# Substitutions in an antibody Fv against a methyltransferase DNA-binding domain protein

The target was a methylated-DNA-[protein]-cysteine S-methyltransferase DNA binding domain-containing protein from Actinomycetota.

Target sequence: MTPEEYTEAVLRMVERIPSGRVMTYGAIADALADESGRNSARRVGTIMARHGGGVPWHRVVGAGGRLPPGHENEARRRLTAEGVPFRGDRVAPSAIN

Starting heavy (HC) and light (LC) chains, each numbered sequentially: VH: EVQLVESGAEVKKPGSSVKVSCKASGDNFEDLPLSWVRQAPGQGLEWMGGIIIFEDETNYAQKFQGRVTITADESTSTAYMELSSLRSEDTAVYYCARLELFLAGGGKGGAYLDVWGQGTTVTVSS VL: QSALTQPASVSGSLGQSVTISCTGSSSDIGRYNFVSWYQQHPGKAPNLMIYDTKRASGVSNRFSGSKSGNTASLTISGLQAEDEADYYCSSNAGPITLVFGGGTKLTVL

A model of the two together, with the target as the first chain:
């Protein structure tokens, strides 16, 4: 899989995350590992930072349910409207699965 | 975790070039976005350019466009910054640093430098 | 290009608080642009202290960052002698492009 094909696969996966659900950067990397031969949460994070503006980026969170830095308030507002529960400043563990 | 180790001090003559190395460890090298920042004696920090290795994407500050080239060698986990046509004003400490990127909301992204190399002193003198 | 303006120096007494400002245009500092702050002791590499308004790993809670309009601020409470250093703000000039402020020398009295 080329770097460009990997980027598109990440963005397509994010586009398909349903309202009320979230995925971690690691879960996206795991889901693409067999097809791509690559498992890198960091690469997913870089792709989201550079190319993720047109997809439901608020549904992608860090380990432990961490919201995207610099966009926490907007992400929380959208996720709360979608029925995603929180524990403190993080998405609740039950919503990550 | 991630460590960045730069090459040793260099003394160069005006008109020559310098190539500073930055060896990375502690993470998958091709996934590291890297930047170069310099600091002339008694002066502030100046961003020079960066690379997204897996995209083979480079970007340079306008001041250095045409004189700076940033490359990466995945086989040695080493990035390089080459600055050509050296002048005395290029005397500085040259840092490599890991560029962390934020999600681009509304077409704008954020970036910051969370891991720094120790710096390479480059002296340009006749 | 864009410039980030910092005061050249600030000072404070042990145990006091100081605030260092960083002012730019809305394209440099704004809702979806953010600022980061770096501490540099003499002869050392810079260290990341704050990214946007969050402390970097291992940074004392005496350091806090805030942003309002086109101005970001670094506040250091409970000043200690070790806080004496140069402080730089940085923001994005493009997607992977940074610009630094001119730096602020903090003197602890």

All structures and binding outcomes were computed predictions, not assay results.

## 1. HC Glu100 and Ala104

The first step put arginine in place of HC Glu100, which formed a salt bridge with target Arg42, and serine in place of HC Ala104, whose backbone hydrogen-bonded to that of target Ala49. The variant was likely a far poorer binder than the starting design, which remained the reference. No reliable pose emerged; repulsion from Arg42 was a plausible but unisolated cause.

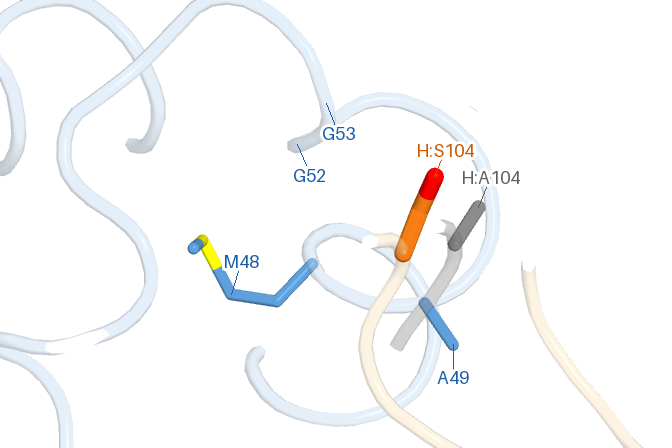
Serine (orange) in place of HC Ala104 (gray), with target Met48, Ala49 and Gly53 (blue). The close-ups each come from a single predicted structure, whose polar contacts are dashed; a bond that most other predictions lack is treated as absent in the text.

## 2. HC Phe102

With isoleucine in place of HC Phe102, which rested on target Pro69, predicted binding strength grew, and the variant became the reference. Isoleucine kept that contact, suggesting that a smaller aliphatic group suited the proline ring.

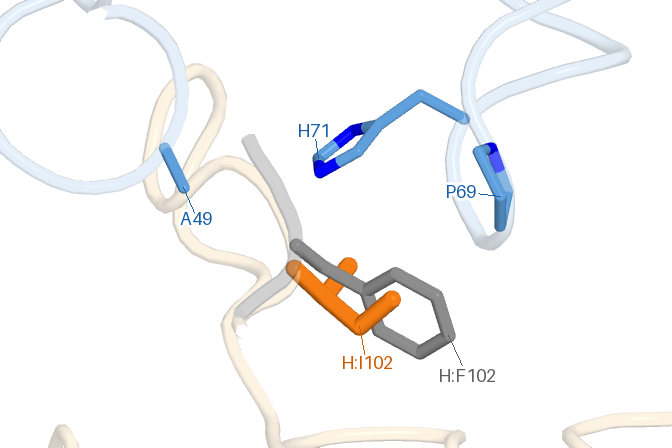
Isoleucine in place of HC Phe102, with target Ala49, Pro69 and His71.

## 3. HC Glu30

Lysine in place of HC Glu30, which paired with target Arg38 and Arg43, was predicted to leave a poorer binder. Lysine only grazed Arg43, and a new bridge from HC Glu57 to target Arg50 apparently could not offset the charge reversal.

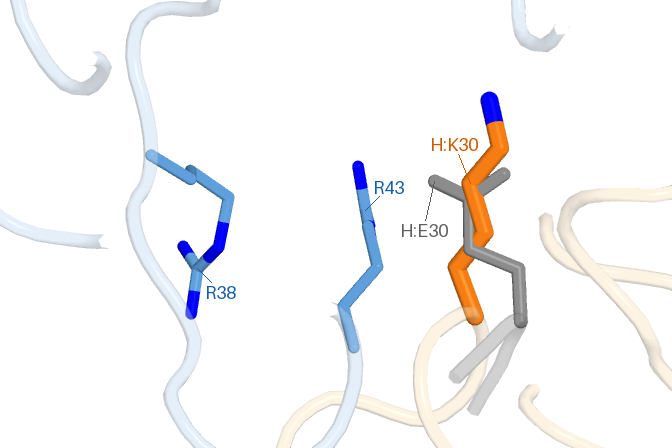
Lysine in place of HC Glu30, with target Arg38 and Arg43.

## 4. HC Ile52 and Leu103

Tyrosine went in place of HC Ile52, which lay against target Arg50, and isoleucine in place of HC Leu103, which contacted target Ala49, Gly52, Trp57 and His71. The result was likely a far poorer binder than the reference. Without a dependable pose, contacts could not explain the loss.

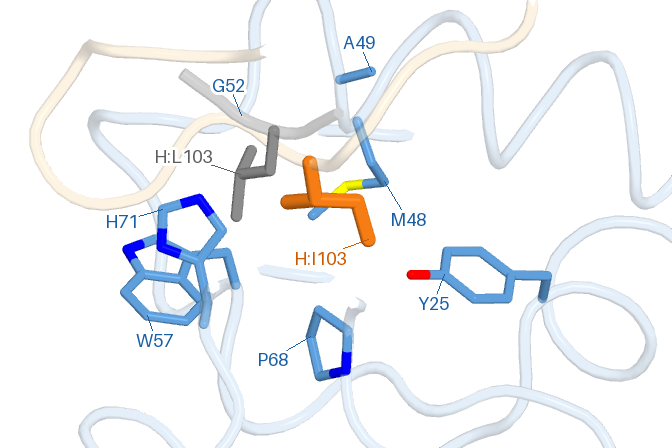
Isoleucine in place of HC Leu103, with target Ala49, Trp57 and His71.

## 5. HC Asp31 and Leu103

Isoleucine in place of HC Leu103 returned, alongside glutamate in place of HC Asp31, which hydrogen-bonded to target Ser40, touched Arg42 and bridged to Arg43. Predicted binding strength shrank sharply, and the pose was uncertain. Glutamate preserved the charge, but its extra length may have misaligned those contacts.

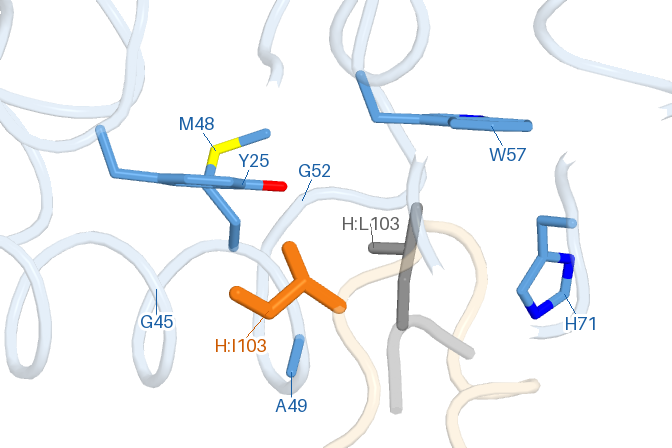
Isoleucine in place of HC Leu103, with target Met48, Gly52 and Trp57.

## 6. HC Phe54 and LC Tyr51

Methionine went in place of HC Phe54, which covered target Arg43, Thr46 and Ile47, and tryptophan in place of LC Tyr51, a framework residue against target Pro69. Together they were predicted to weaken binding. Both retained their partners, but HC Glu30 lost its two salt bridges, perhaps outweighing one gained between HC Glu57 and target Arg50.

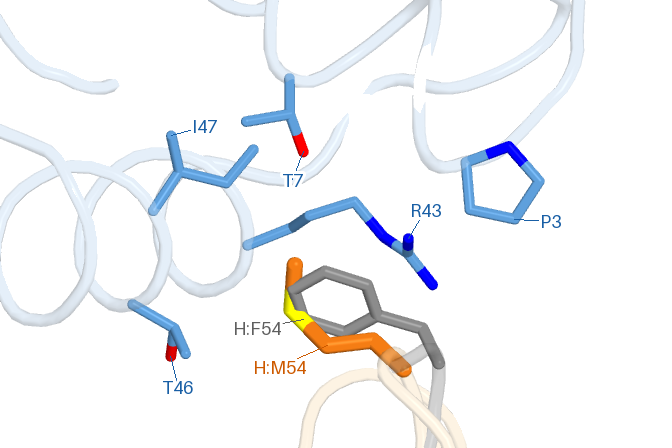
Methionine in place of HC Phe54, with target Arg43, Thr46 and Ile47.

## 7. HC Asp31

Tryptophan in place of HC Asp31, the partner of target Ser40, Arg42 and Arg43, likely made a far poorer binder. The complex could not be placed reliably. A bulky, neutral ring presumably fitted badly where a small acid had met arginines.

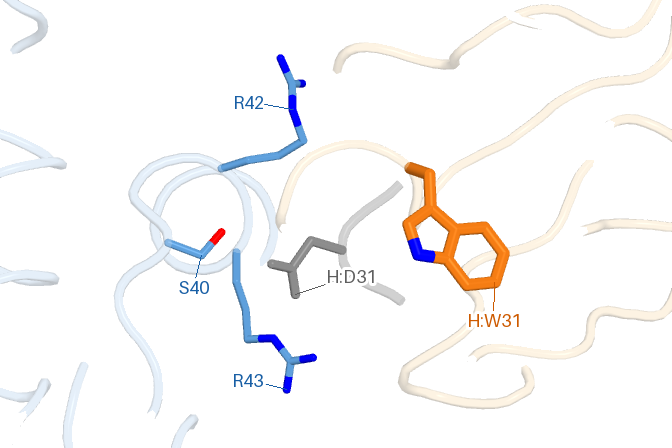
Tryptophan in place of HC Asp31, overlaid on the earlier pose, with target Ser40, Arg42 and Arg43.

## 8. HC Pro33

With tyrosine in place of HC Pro33, which only brushed target Thr46, computed binding strength fell steeply. No trustworthy pose remained. So slight a contact explained little, although proline may have shaped CDR-H1.

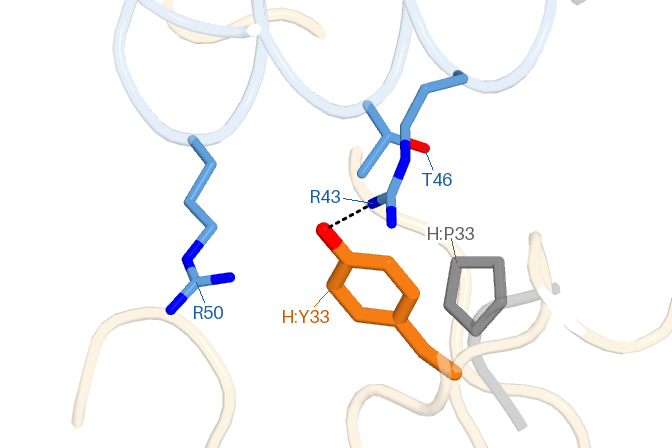
Tyrosine in place of HC Pro33, with target Arg43, Thr46 and Arg50.

## 9. HC Leu101 and Ala104

Tryptophan went in place of HC Leu101, which leaned on target Arg50, and phenylalanine in place of HC Ala104, the backbone partner of target Ala49. The pair was predicted to leave a much poorer binder. The pose was unresolved, possibly because two large rings crowded CDR-H3 against the target helix.

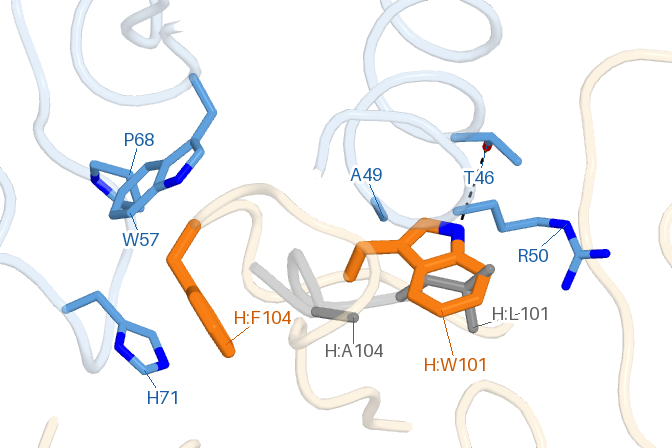
Tryptophan and phenylalanine in place of HC Leu101 and Ala104, with target Ala49, Arg50 and Trp57.

## 10. HC Leu103 and LC Ile96

Isoleucine in place of HC Leu103, beside target Trp57, was now combined with tyrosine in place of LC Ile96, which scarcely reached target Arg50. This was likely a better binder and became the reference. Ile103 met target Met48, Trp57 and Pro68 and kept a backbone hydrogen bond to His71, while Tyr96 settled against Arg50. Either could have helped, and the losses in steps 4 and 5 now seemed more attributable to HC Tyr52 and Glu31.

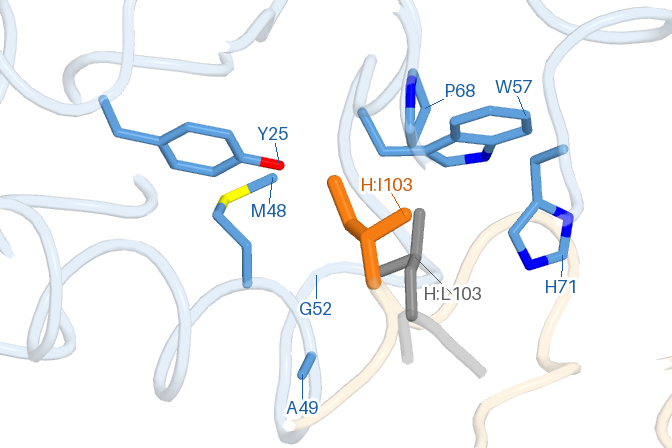
Isoleucine in place of HC Leu103, with target Met48, Trp57 and Pro68.

## 11. HC Glu55 and Ala104

Serine went in place of HC Glu55, which bridged to target Arg50 and hydrogen-bonded to His51, and phenylalanine in place of HC Ala104, now loosely beside target Ala49. Predicted binding strength shrank greatly. Serine lost both polar interactions and phenylalanine made only glancing contacts, probably too little to compensate.

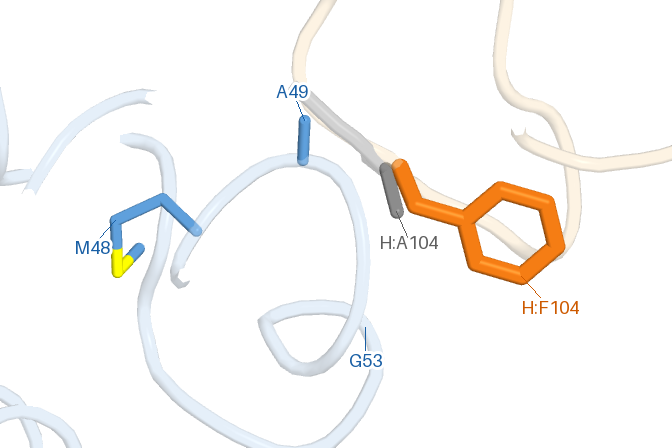
Phenylalanine in place of HC Ala104, with target Met48, Ala49 and Gly53.

## 12. HC Phe54

Lysine in place of HC Phe54, which lay across target Arg43, Thr46 and Ile47, was predicted to leave a far poorer binder. No credible pose was found. Lysine probably sacrificed hydrophobic packing while bringing positive charge near Arg43.

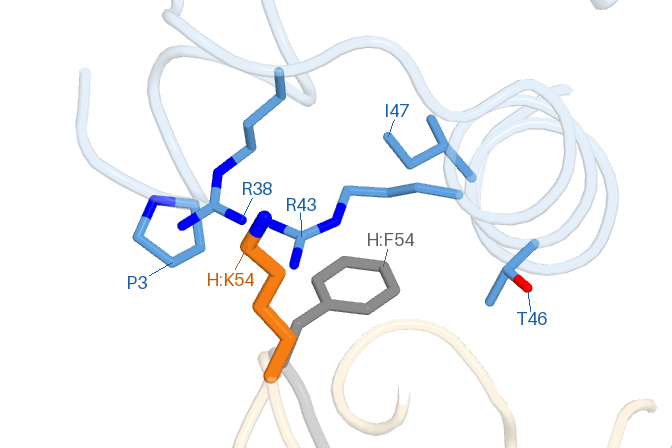
Lysine in place of HC Phe54, overlaid on the earlier pose, with target Arg43, Thr46 and Ile47.

## 13. HC Glu55

Arginine in place of HC Glu55, the partner of target Arg50 and His51, likely gave a much poorer binder. Its placement was uncertain. Together with step 11, this suggested that Arg50 needed an acidic partner here.

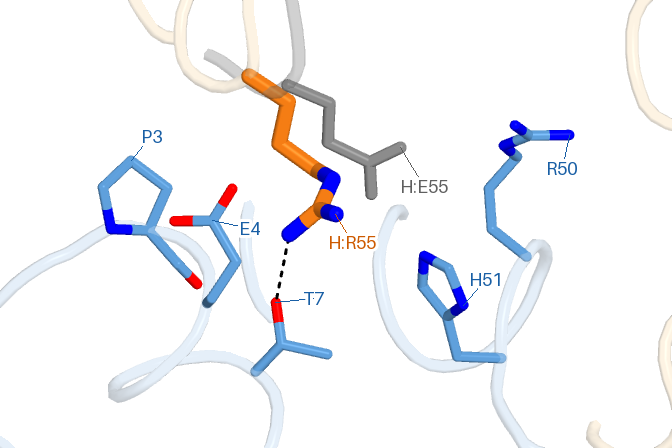
Arginine in place of HC Glu55, with target Arg50 and His51.

## 14. HC Gly105 and LC Lys54

Alanine went in place of HC Gly105, which skimmed target Trp57 and His71, and arginine in place of LC Lys54, which bridged to target Glu72. Predicted binding strength grew, giving a new reference. Alanine pressed against Trp57. Arginine kept the bridge, packed against target Arg66, Pro69 and Glu72, and hydrogen-bonded to the Leu67 backbone. Jointly, these gains apparently outweighed the like charge of Arg66 and the loss of LC Tyr96 packing.

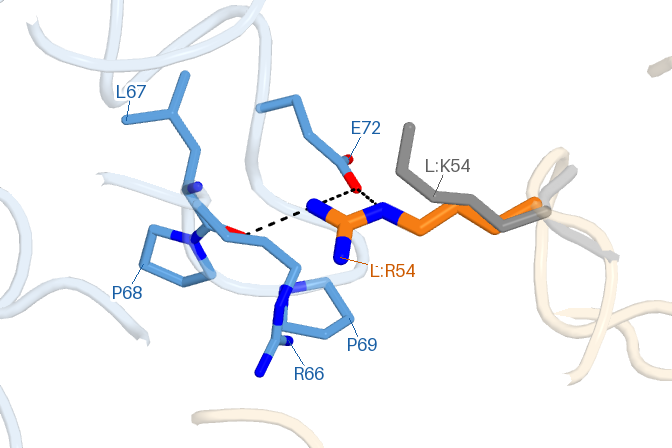
Arginine in place of LC Lys54, with target Arg66, Leu67, Pro69 and Glu72.

## 15. LC Arg54

Valine in place of LC Arg54, which engaged target Arg66, Leu67, Pro69 and Glu72, was predicted to leave a poorer binder. Valine hardly reached Glu72, and HC Ile102 lost its packing against Pro69, implying that length and charge mattered here.

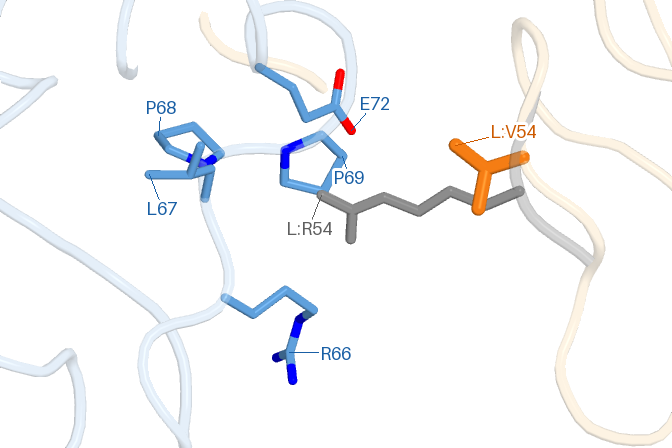
Valine in place of LC Arg54, with target Arg66, Pro69 and Glu72.

## 16. HC Ile102 and Ile103

Leucine went in place of HC Ile102, on target Pro69, and alanine in place of HC Ile103, on target Ala49, Trp57 and Pro68. The variant was likely a far poorer binder. Leucine still met Pro69, whereas alanine retained only the backbone bond to target His71, pointing to lost hydrophobic packing.

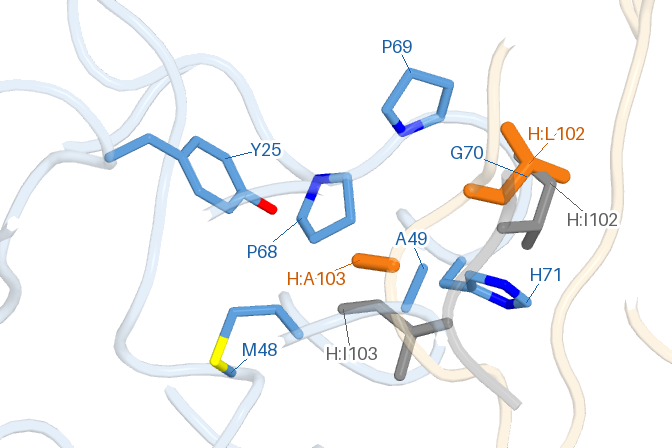
Leucine and alanine in place of HC Ile102 and Ile103, with target Ala49, Pro68 and Pro69.

## 17. HC Ile102 and Ala105

With proline in place of HC Ile102, on target Pro69, and phenylalanine in place of HC Ala105, on target Trp57, modelled binding strength dropped sharply. Both contacts survived and phenylalanine added target Gly53, but HC Ile103 and Ala104 lost their hold on target Ala49, suggesting a distorted loop.

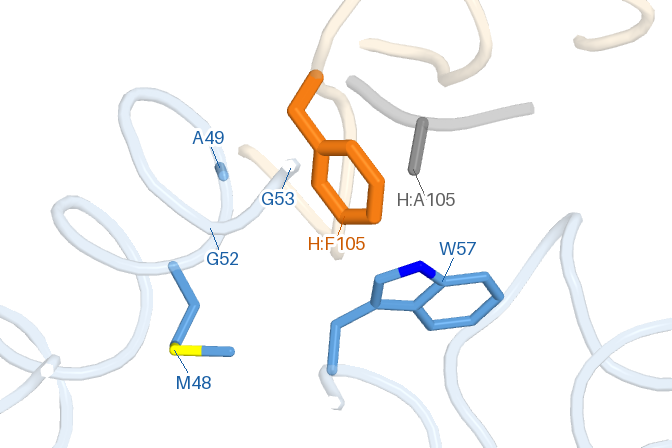
Phenylalanine in place of HC Ala105, the old binder overlaid on the new pose, with target Gly53 and Trp57.

## 18. HC Ile103 and Ala104

Prolines went in place of HC Ile103, which touched target Ala49, Trp57 and Pro68, and HC Ala104, backbone-bonded to Ala49. They were predicted to leave a poorer binder. Pro103 packed instead against target Tyr25 and Met48, while Pro104 touched Ala49 without the hydrogen bond, plausibly because proline lacks an amide hydrogen.

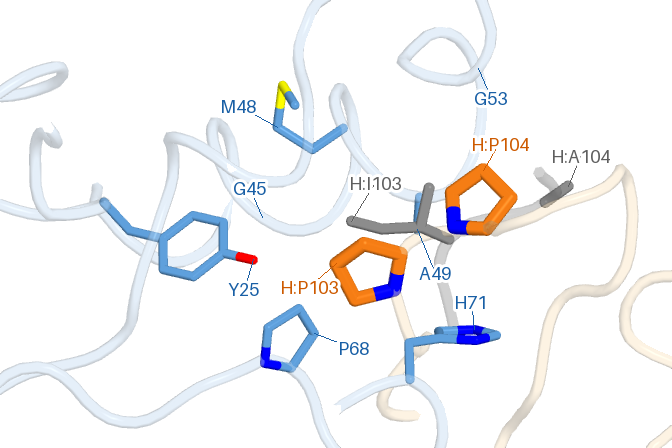
Prolines in place of HC Ile103 and Ala104, with target Tyr25, Met48 and Ala49.

## What the predictions favored

The best design, from step 14, carried HC Ile102, Ile103 and Ala105 with LC Arg54 and Tyr96, and was predicted to bind far better than the start.

Final sequences: VH: EVQLVESGAEVKKPGSSVKVSCKASGDNFEDLPLSWVRQAPGQGLEWMGGIIIFEDETNYAQKFQGRVTITADESTSTAYMELSSLRSEDTAVYYCARLELIIAAGGKGGAYLDVWGQGTTVTVSS VL: QSALTQPASVSGSLGQSVTISCTGSSSDIGRYNFVSWYQQHPGKAPNLMIYDTRRASGVSNRFSGSKSGNTASLTISGLQAEDEADYYCSSNAGPYTLVFGGGTKLTVL

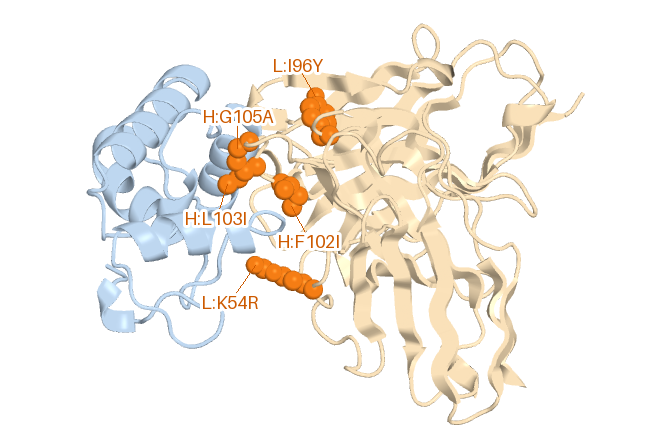
The final complex, with the target pale blue, the binder pale orange and substituted side chains as orange spheres.

The predictions favored acids facing target Arg38, Arg42, Arg43 and Arg50, notably HC Glu30, Asp31, Glu55 and probably Glu100, with aromatic HC Phe54 against the helix. In CDR-H3 they favored medium aliphatic side chains at 101 to 103 and small ones at 104 and 105, around target Ala49, Trp57, Pro68 and Pro69. LC position 54 was best served by a long, basic side chain reaching target Glu72. They disfavored added positive charge opposite the arginine cluster, bulky rings at HC 31 and 33, and combinations that introduced aromatics or prolines into CDR-H3 or shortened HC Ile103.